Student: Which surface of the ACT domain-containing protein, from the Terrabacteria group, does this nanobody cover?
The target's sequence: MHEISIYHIEVKGLMDEDAFNATSPLEVAEVQADPAATMFIICTDQSGLIGLVRHLHRQGLVLLSVHRER
The starting nanobody: QVQLQESGGGLVQAGGSLRLSCAASGITFRGNLLAWYRQTPGKQRERIAIITSAGLTYYVDSVKGRFTISRDDAKNTMYLQMNSLIPEDTAVYYCNLRKFYYGGSEQFWGRGTQVTVSS

Backbone model:
């Protein structure tokens, strides 16, 4: 089942939405950013989420949390 | 045809309060990301408050504790309660809806409502 959901993702440190979206095949929407962490939202299925996590890792970003909205 | 319409703007003395509303037609708020932006002449539009489809809220530091964003999806309406207003809050305030689809989003904007805070 390729269920599409809204995911809330938190990474360590500041991350700029426009800069991230310029290099990512999946668009994210930043909802809060500060020096400790950035929270953003993405609409995707499970394989898109896995691809995003791999992309974050390749960019040296530290994943703090992933939460599915429902 | 999607239309967002702000209301509730006006002239208010410093220390006062205003409540802005945004109503939509042609699109539903439920399930979508909603925000308030503001803009002063010659500056970029800044996002000041955002509310997720699940009701989580986030604010920029300059308005935190003074402004409250809320949504009523049954009425297809979003609100911004603005308390303890200061002259620096003078701006045009815009309603924003961000509709997500797989891997992307589409944004819709209102026409804006002027808020003027006199000293």
């Amino acid at each position: 089942m390729h269920e599409i959901s809204i995911y809330h993702i938190e990474v360590k440190g500041l991350m700029d939405e426009d800069a991230f979206n310029a290099t990512s095949p999946l668009e994210v929407a930043e909802v809060q950013a500060d020096p400790a962490a950035t929270m953003f939202i993405i609409c995707t299925d499970q394989s898109g989420l896995i691809g995003l996590v791999r992309h974050l890792h390749r960019q040296g970003l530290v994943l703090l949390s992933v939460h599915r909205e429902r | 045809q999607v239309q967002l319409q702000e209301s509730g703007g006006g002239l208010v003395q410093a220390g006062g309060s205003l409540r802005l509303s945004c109503a939509a037609s042609g699109i539903t708020f439920r399930g979508n990301l909603l925000a308030w932006y503001r803009q002063t002449p010659g500056k970029q539009r800044e996002r000041i408050a955002i509310i997720t489809s699940a009701g989580l809220t986030y604010y920029v530091d300059s308005v935190k504790g003074r402004f409250t964003i809320s949504r009523d999806d049954a009425k297809n309406t979003m609100y911004l309660q603005m308390n303890s207003l200061i002259p620096e809050d003078t701006a045009v305030y815009y309603c924003n809806l961000r509709k997500f689809y797989y891997g992307g989003s589409e944004q819709f904007w209102g026409r804006g409502t002027q808020v003027t805070v006199s000293s």

Tutor: Mostly one face of its strands, where Ile6, Ala29, Val31, Ile41 and Cys43 offer a greasy patch. Acidic residues ring it: Glu17 on a helix, Glu27 in a loop, Glu30 on a strand and Glu69 near the end of the chain. The binder sets Phe100 on the patch, while its Arg98 and Arg47 form salt bridges to the acids. The poses and the binding outcomes discussed here all come from a structure prediction model, not from experiments. Numbering simply runs along each chain.

Student: The first mutant is p.Thr52Glu/p.Gly104Arg, in CDR2 and CDR3. How does it do?

Tutor: Computed binding goes up, so both edits join the parent. Thr52 only rests against the target's His8; Glu52 also hydrogen-bonds to it, despite sitting near the like-charged Glu69. Gly104 hardly meets the target, whereas Arg104 hydrogen-bonds to the backbone of Pro25. Both new side chains bring polar groups the old ones lack, which probably helps, but the pair can't be split.

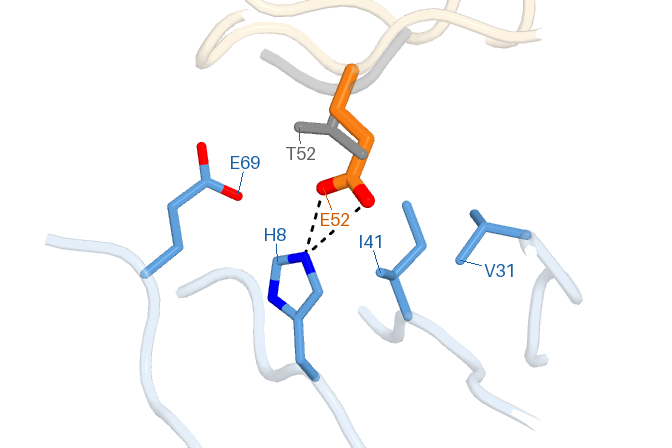
Close-up of p.Thr52Glu with target residues His8, Val31, Ile41 and Glu69; old side chain gray, new one orange, target blue. In every panel, a dashed line is a polar contact in that particular model; the text goes by what most predictions agree on, which may be fewer bonds.

Student: Next is p.Tyr101His/p.Tyr102His, in CDR3. What changes?

Tutor: It ranks lower than the parent, which stays as it is. Tyr101 hardly meets the target before or after. Tyr102 touches the target's Ile4, Thr44 and Asp45 and hydrogen-bonds to Asp45; His102 loses Asp45 altogether. Ser53 also loses its hydrogen bond to Glu69, and Phe100 its contact with Ile6. The smaller ring at 102 may simply cover less, though the two edits came together.

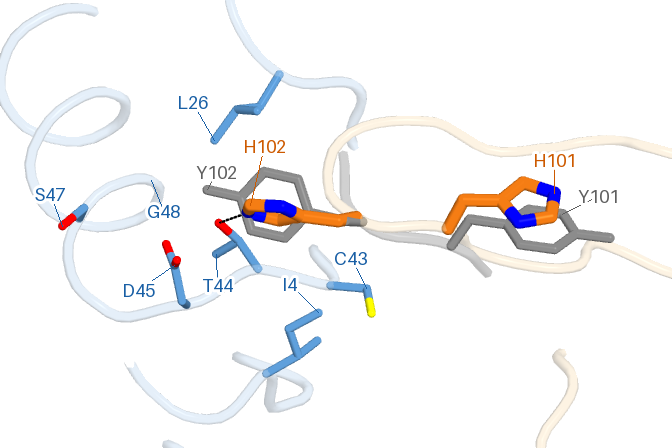
Close-up of p.Tyr102His and p.Tyr101His with target residues Ile4, Leu26, Cys43, Thr44, Asp45, Ser47 and Gly48.

Student: And p.Ser53Pro, in CDR2?

Tutor: Predicted binding is reduced, and Ser53 stays. In the parent it hydrogen-bonds to the target's Glu69; Pro53 has no steady contact. The likely reason is that proline's side chain has no hydroxyl to offer an acid.

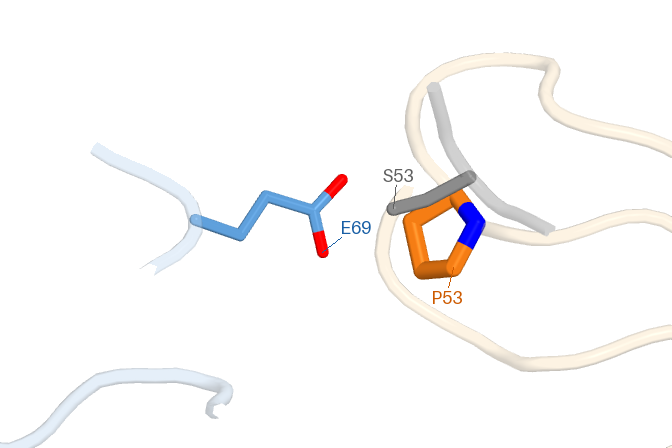
Close-up of p.Ser53Pro with target residue Glu69.

Student: What about p.Leu33Ile, in CDR1? Both are greasy and the same size.

Tutor: Even so, the mutant scores below the parent, and Leu33 stays. Leu33 touches the target's Val31 and Ile41, but Ile33 reaches only Ile41, and the binder's Phe100 loses Ile6. Perhaps the different branching fits this patch less well.

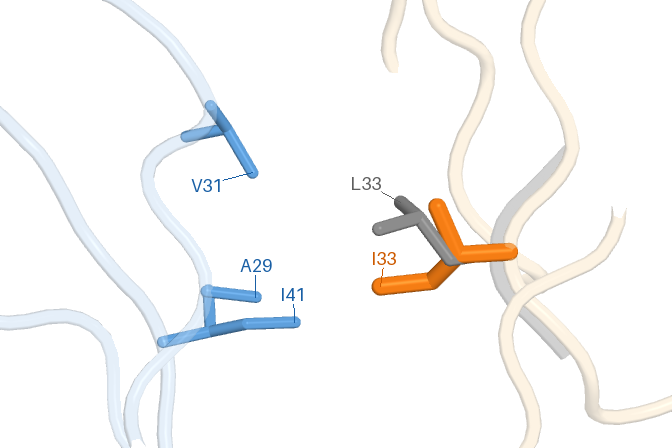
Close-up of p.Leu33Ile with target residues Ala29, Val31 and Ile41.

Student: Now p.Glu52Trp/p.Arg104Thr, which alters both positions from the first mutant.

Tutor: Computed binding goes down by a large margin, and the parent is kept. The model finds no dependable placement for this mutant, so there are no new contacts to read. At risk are Glu52's hydrogen bond to His8 and Arg104's to the backbone of Pro25. A bulky aromatic ring in place of a small acid may be hard to fit, but the threonine could share the blame.

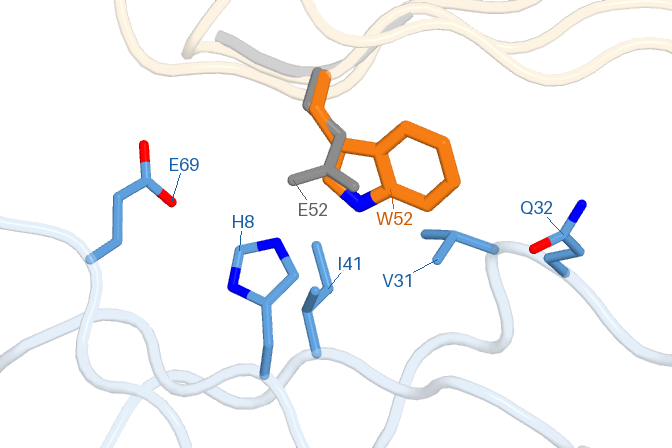
Close-up of p.Glu52Trp, laid onto the earlier design's pose, with target residues His8, Val31, Gln32, Ile41 and Glu69.

Student: Then p.Arg98Leu/p.Phe100Ser, in CDR3?

Tutor: This one ranks far lower than the parent, which doesn't change. Arg98 forms salt bridges with the target's Glu17 and Glu27, and Phe100 covers Ile6, Ala29, Ile41 and Cys43. The mutant gives up the positive charge and the large greasy group together, and its pose is no longer reliable. Which loss matters more can't be told from this pair.

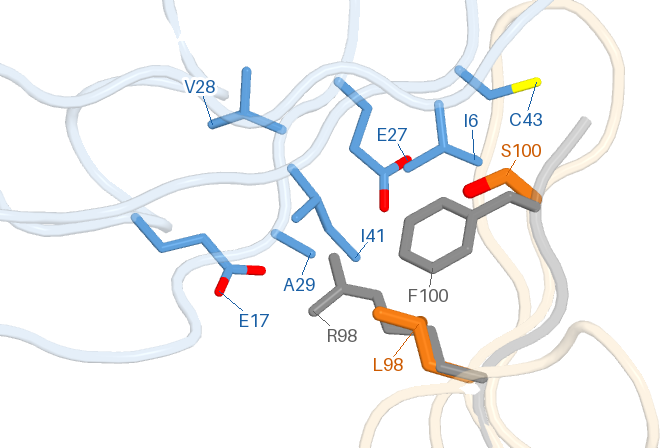
Close-up of p.Phe100Ser and p.Arg98Leu, laid onto the earlier design's pose, with target residues Ile6, Glu17, Glu27, Val28, Ala29, Ile41 and Cys43.

Student: Does p.Arg98Phe on its own tell us more?

Tutor: Yes: predicted binding is again greatly reduced, this time with a single edit, so Arg98 stays. Phenylalanine is large but uncharged, so it can't form salt bridges with Glu17 and Glu27. That is the probable cause, although the model settles on no trustworthy pose to confirm it.

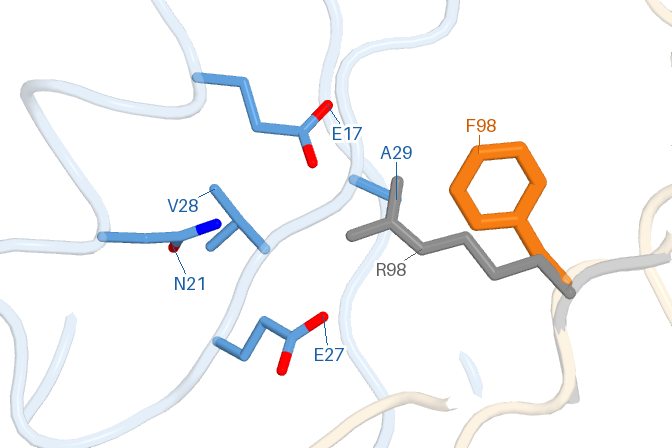
Close-up of p.Arg98Phe, laid onto the earlier design's pose, with target residues Glu17, Asn21, Glu27, Val28 and Ala29.

Student: How does p.Tyr102Pro/p.Arg104Thr compare?

Tutor: It scores below the parent, so neither edit is kept. Pro102 touches only the target's Ile4, losing Thr44 and Asp45. Thr104 swaps the hydrogen bond to Pro25's backbone for one to Glu27. The smaller side chains probably cover less, but the pair leaves each edit's share open.

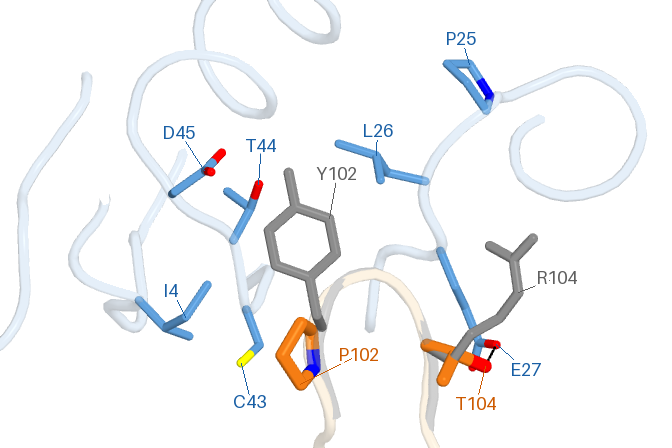
Close-up of p.Tyr102Pro and p.Arg104Thr with target residues Ile4, Pro25, Leu26, Glu27, Cys43, Thr44 and Asp45.

Student: And p.Ile50Leu/p.Arg98Thr, joining CDR2 and CDR3?

Tutor: Computed binding goes down sharply, and the parent stands. Ile50 rests on the target's Val31, and its swap for leucine is mild on paper. Thr98, however, has no charge to meet Glu17 and Glu27, which fits what Phe98 does alone. With no confident placement, leucine's own effect stays unknown.

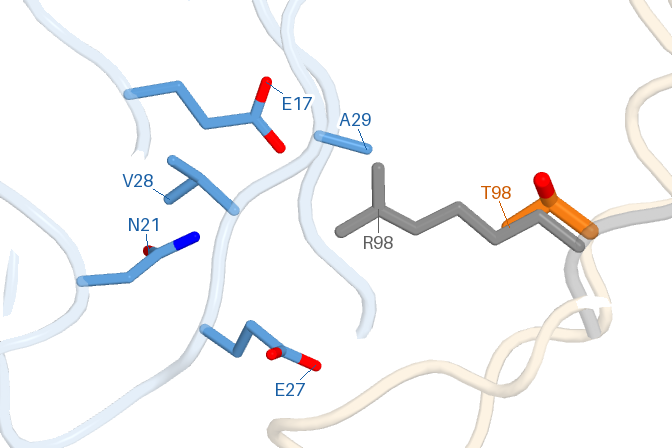
Close-up of p.Arg98Thr with target residues Glu17, Asn21, Glu27, Val28 and Ala29.

Student: What does p.Phe100Met do, in the middle of the greasy patch?

Tutor: The mutant ranks higher, and Met100 enters the parent. Oddly, it touches less: Ala29 and Ile41 remain, while Ile6 and Cys43 drop out. Arg98 gains a hydrogen bond to the backbone of the target's Val28, but that also appears in mutants that rank lower. Methionine is greasy yet flexible, which may suit the patch; the contacts alone don't explain the gain.

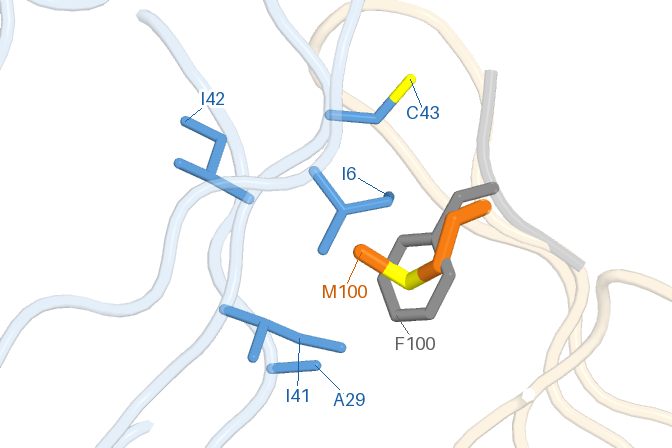
Close-up of p.Phe100Met with target residues Ile6, Ala29, Ile41, Ile42 and Cys43.

Student: With Met100 in place, how about p.Leu56Glu/p.Tyr102Pro?

Tutor: Predicted binding is essentially unchanged, and the parent stays. Leu56, in CDR2, hardly meets the target's His8, and Glu56 has no steady contact. Pro102 gives up Thr44 and Asp45 but keeps Ile4 and adds Cys43, so one greasy contact may offset the lost polar ones.

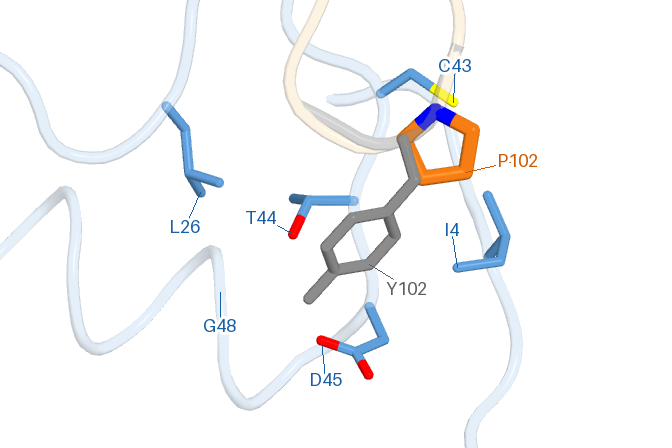
Close-up of p.Tyr102Pro with target residues Ile4, Leu26, Cys43, Thr44, Asp45 and Gly48.

Student: And p.Ile50Val/p.Tyr102Phe, which looks conservative?

Tutor: It scores far below the parent, and neither edit is kept. Val50 is smaller than the isoleucine that rests on Val31, and Phe102 lacks the hydroxyl of a tyrosine that hydrogen-bonds to Asp45. Neither loss clearly accounts for so large a drop, and the pose is too uncertain to help.

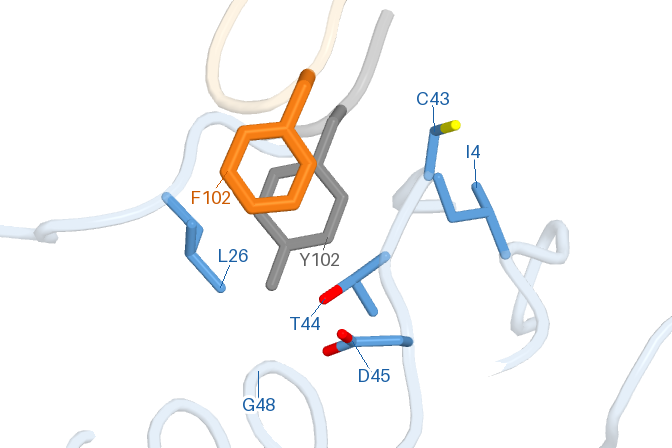
Close-up of p.Tyr102Phe, laid onto the earlier design's pose, with target residues Ile4, Leu26, Cys43, Thr44, Asp45 and Gly48.

Student: What if p.Tyr102Pro is made alone?

Tutor: The mutant ranks level with the parent, which keeps Tyr102. The contacts shift as before: Thr44 and Asp45 go, Ile4 stays and Cys43 is added. So the hydrogen bond to Asp45 seems dispensable here, presumably because proline still offers a greasy surface.

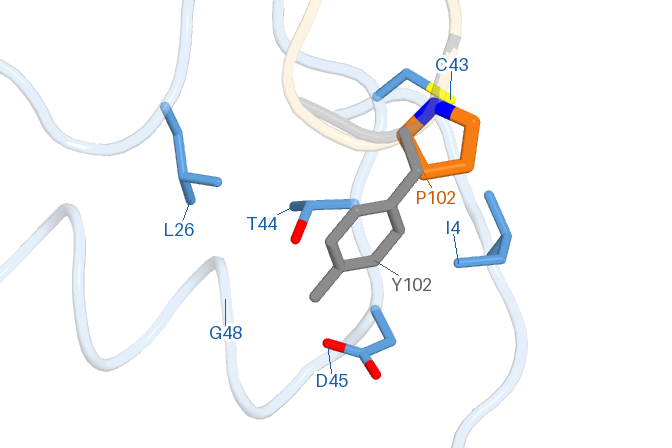
Close-up of p.Tyr102Pro alone with target residues Ile4, Leu26, Cys43, Thr44, Asp45 and Gly48.

Student: Next, p.Glu52Thr/p.Tyr102Pro, which puts the original threonine back?

Tutor: Computed binding neither rises nor falls noticeably, and the parent stays. Thr52 loses the hydrogen bond to His8 but touches His8 and Ile41, and the binder's Ala54 now meets Glu69. Removing a negative charge near Glu69 may offset the lost bond.

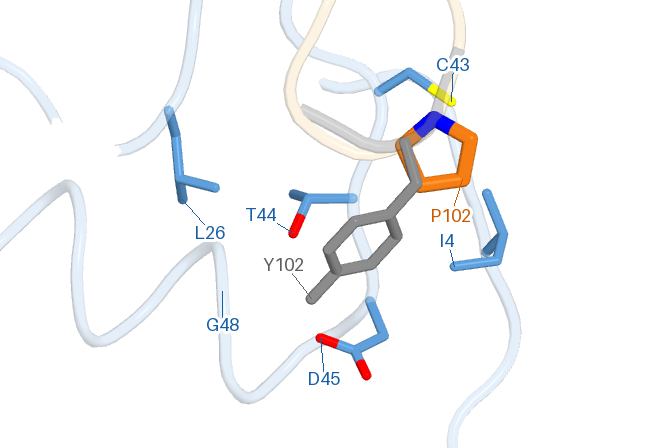
Close-up of p.Tyr102Pro, from the mutant with p.Glu52Thr, with target residues Ile4, Leu26, Cys43, Thr44, Asp45 and Gly48.

Student: And p.Phe29Val/p.Tyr102Pro, with one edit in CDR1?

Tutor: Predicted binding is improved, and both edits join the parent. Neither Phe29 nor Val29 holds a steady contact with the target. Pro102 sits on Ile4 and Cys43 as before, while Glu52 gains Val31 and Ala54 gains Glu69. Since Pro102 alone changes nothing, Val29 probably contributes, perhaps indirectly, but it isn't tested by itself.

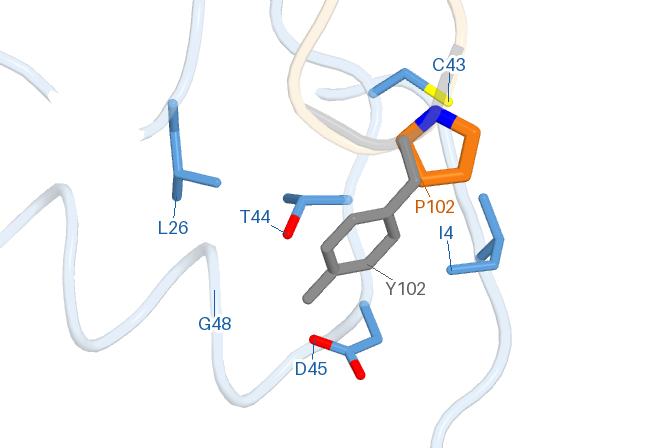
Close-up of p.Tyr102Pro, from the mutant with p.Phe29Val, with target residues Ile4, Leu26, Cys43, Thr44, Asp45 and Gly48.

Student: How does p.Arg98Asn/p.Arg104Tyr fare?

Tutor: It ranks far lower, so both arginines stay. Asn98 is polar but uncharged, so the salt bridges to Glu17 and Glu27 cannot form, the likeliest reason. Arg104 hardly meets Glu27 in this parent, and tyrosine's part can't be separated. No reliable pose emerges.

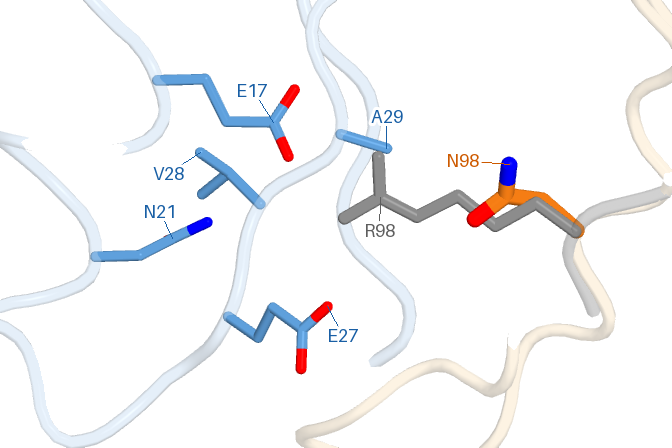
Close-up of p.Arg98Asn, laid onto the earlier design's pose, with target residues Glu17, Asn21, Glu27, Val28 and Ala29.

Student: Then p.Tyr101Asn/p.Ser105Gln, later in CDR3?

Tutor: Computed binding goes down by a wide margin, and the parent is kept. Gln105 actually touches more of the target, adding Glu27 and Val28. Elsewhere, though, Arg98 loses its salt bridge with Glu27, and Arg47 and Glu52 lose Val31. The larger glutamine may crowd the arginine, but asparagine at 101 came with it.

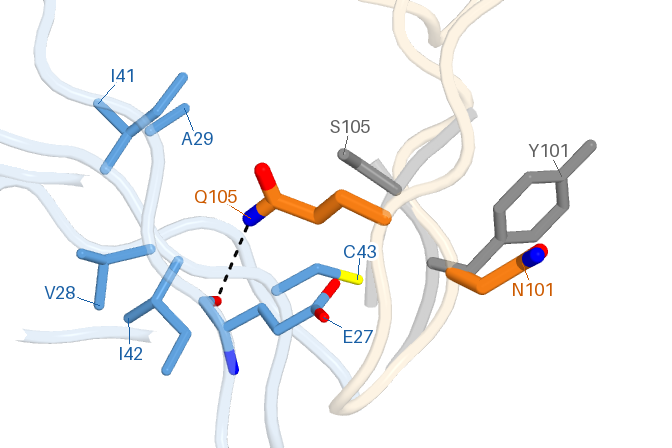
Close-up of p.Ser105Gln and p.Tyr101Asn with target residues Glu27, Val28, Ala29, Ile41, Ile42 and Cys43.

Student: And p.Ala54Arg/p.Tyr101Ile?

Tutor: The mutant scores about the same as the parent, which is retained. Ala54 touches only Glu69; Arg54 touches Glu69 and His8 and hydrogen-bonds to His8. Ile101, like Tyr101, hardly meets Cys43. Why the added contacts bring no gain isn't clear from the pose.

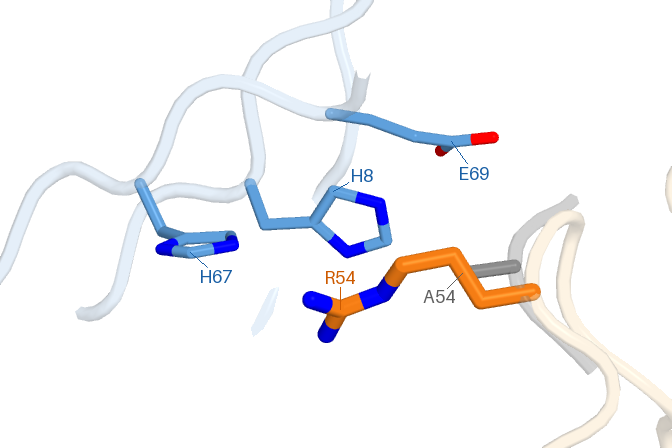
Close-up of p.Ala54Arg with target residues His8, His67 and Glu69.

Student: Which design stands at the end, then?

Tutor: The parent carrying p.Phe29Val/p.Thr52Glu/p.Phe100Met/p.Tyr102Pro/p.Gly104Arg. It ranks far higher than the starting nanobody, and its predicted interface is a confident one.
The final nanobody: QVQLQESGGGLVQAGGSLRLSCAASGITVRGNLLAWYRQTPGKQRERIAIIESAGLTYYVDSVKGRFTISRDDAKNTMYLQMNSLIPEDTAVYYCNLRKMYPGRSEQFWGRGTQVTVSS

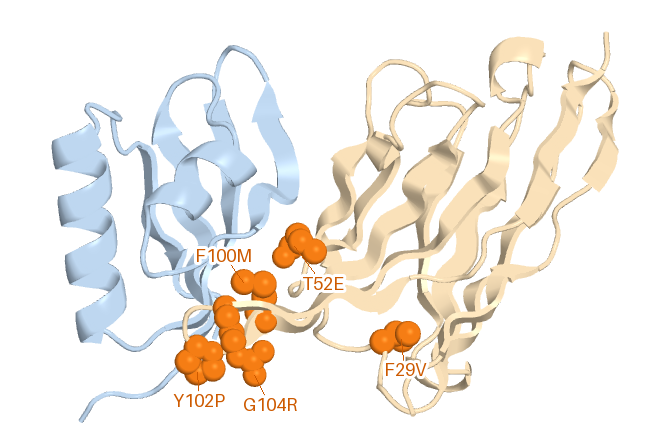
The whole final complex, target pale blue and binder pale orange, with the side chains that differ from the start as orange spheres.

Student: So what does this target want from a binder?

Tutor: Above all, the predictions favor a positive charge at 98, facing Glu17 and Glu27. Phenylalanine alone there is strongly unfavorable, and leucine, threonine and asparagine fare as badly in pairs. At 100, over Ala29 and Ile41, they favor a greasy, flexible methionine over phenylalanine; serine is tried only alongside a lost Arg98.

At 33, leucine is preferred to isoleucine, and at 53, a serine that can hydrogen-bond to Glu69 is preferred to proline. Keeping Ile50 against Val31 and a small Ser105 beside Glu27 looks prudent, though their replacements are tested only in pairs.

Other positions are more forgiving. Proline matches tyrosine at 102 once Met100 is present, and 52 accepts glutamate or threonine, while tryptophan there belongs to a pair that fails badly. Arg104 arrives in a favorable pair, but its own value is unsettled. What to avoid, then, is losing the charge at 98, and assuming that more contacts mean stronger predicted binding: Met100 touches less than Phe100 and ranks higher, while Gln105 touches more than Ser105 in a mutant that ranks far lower.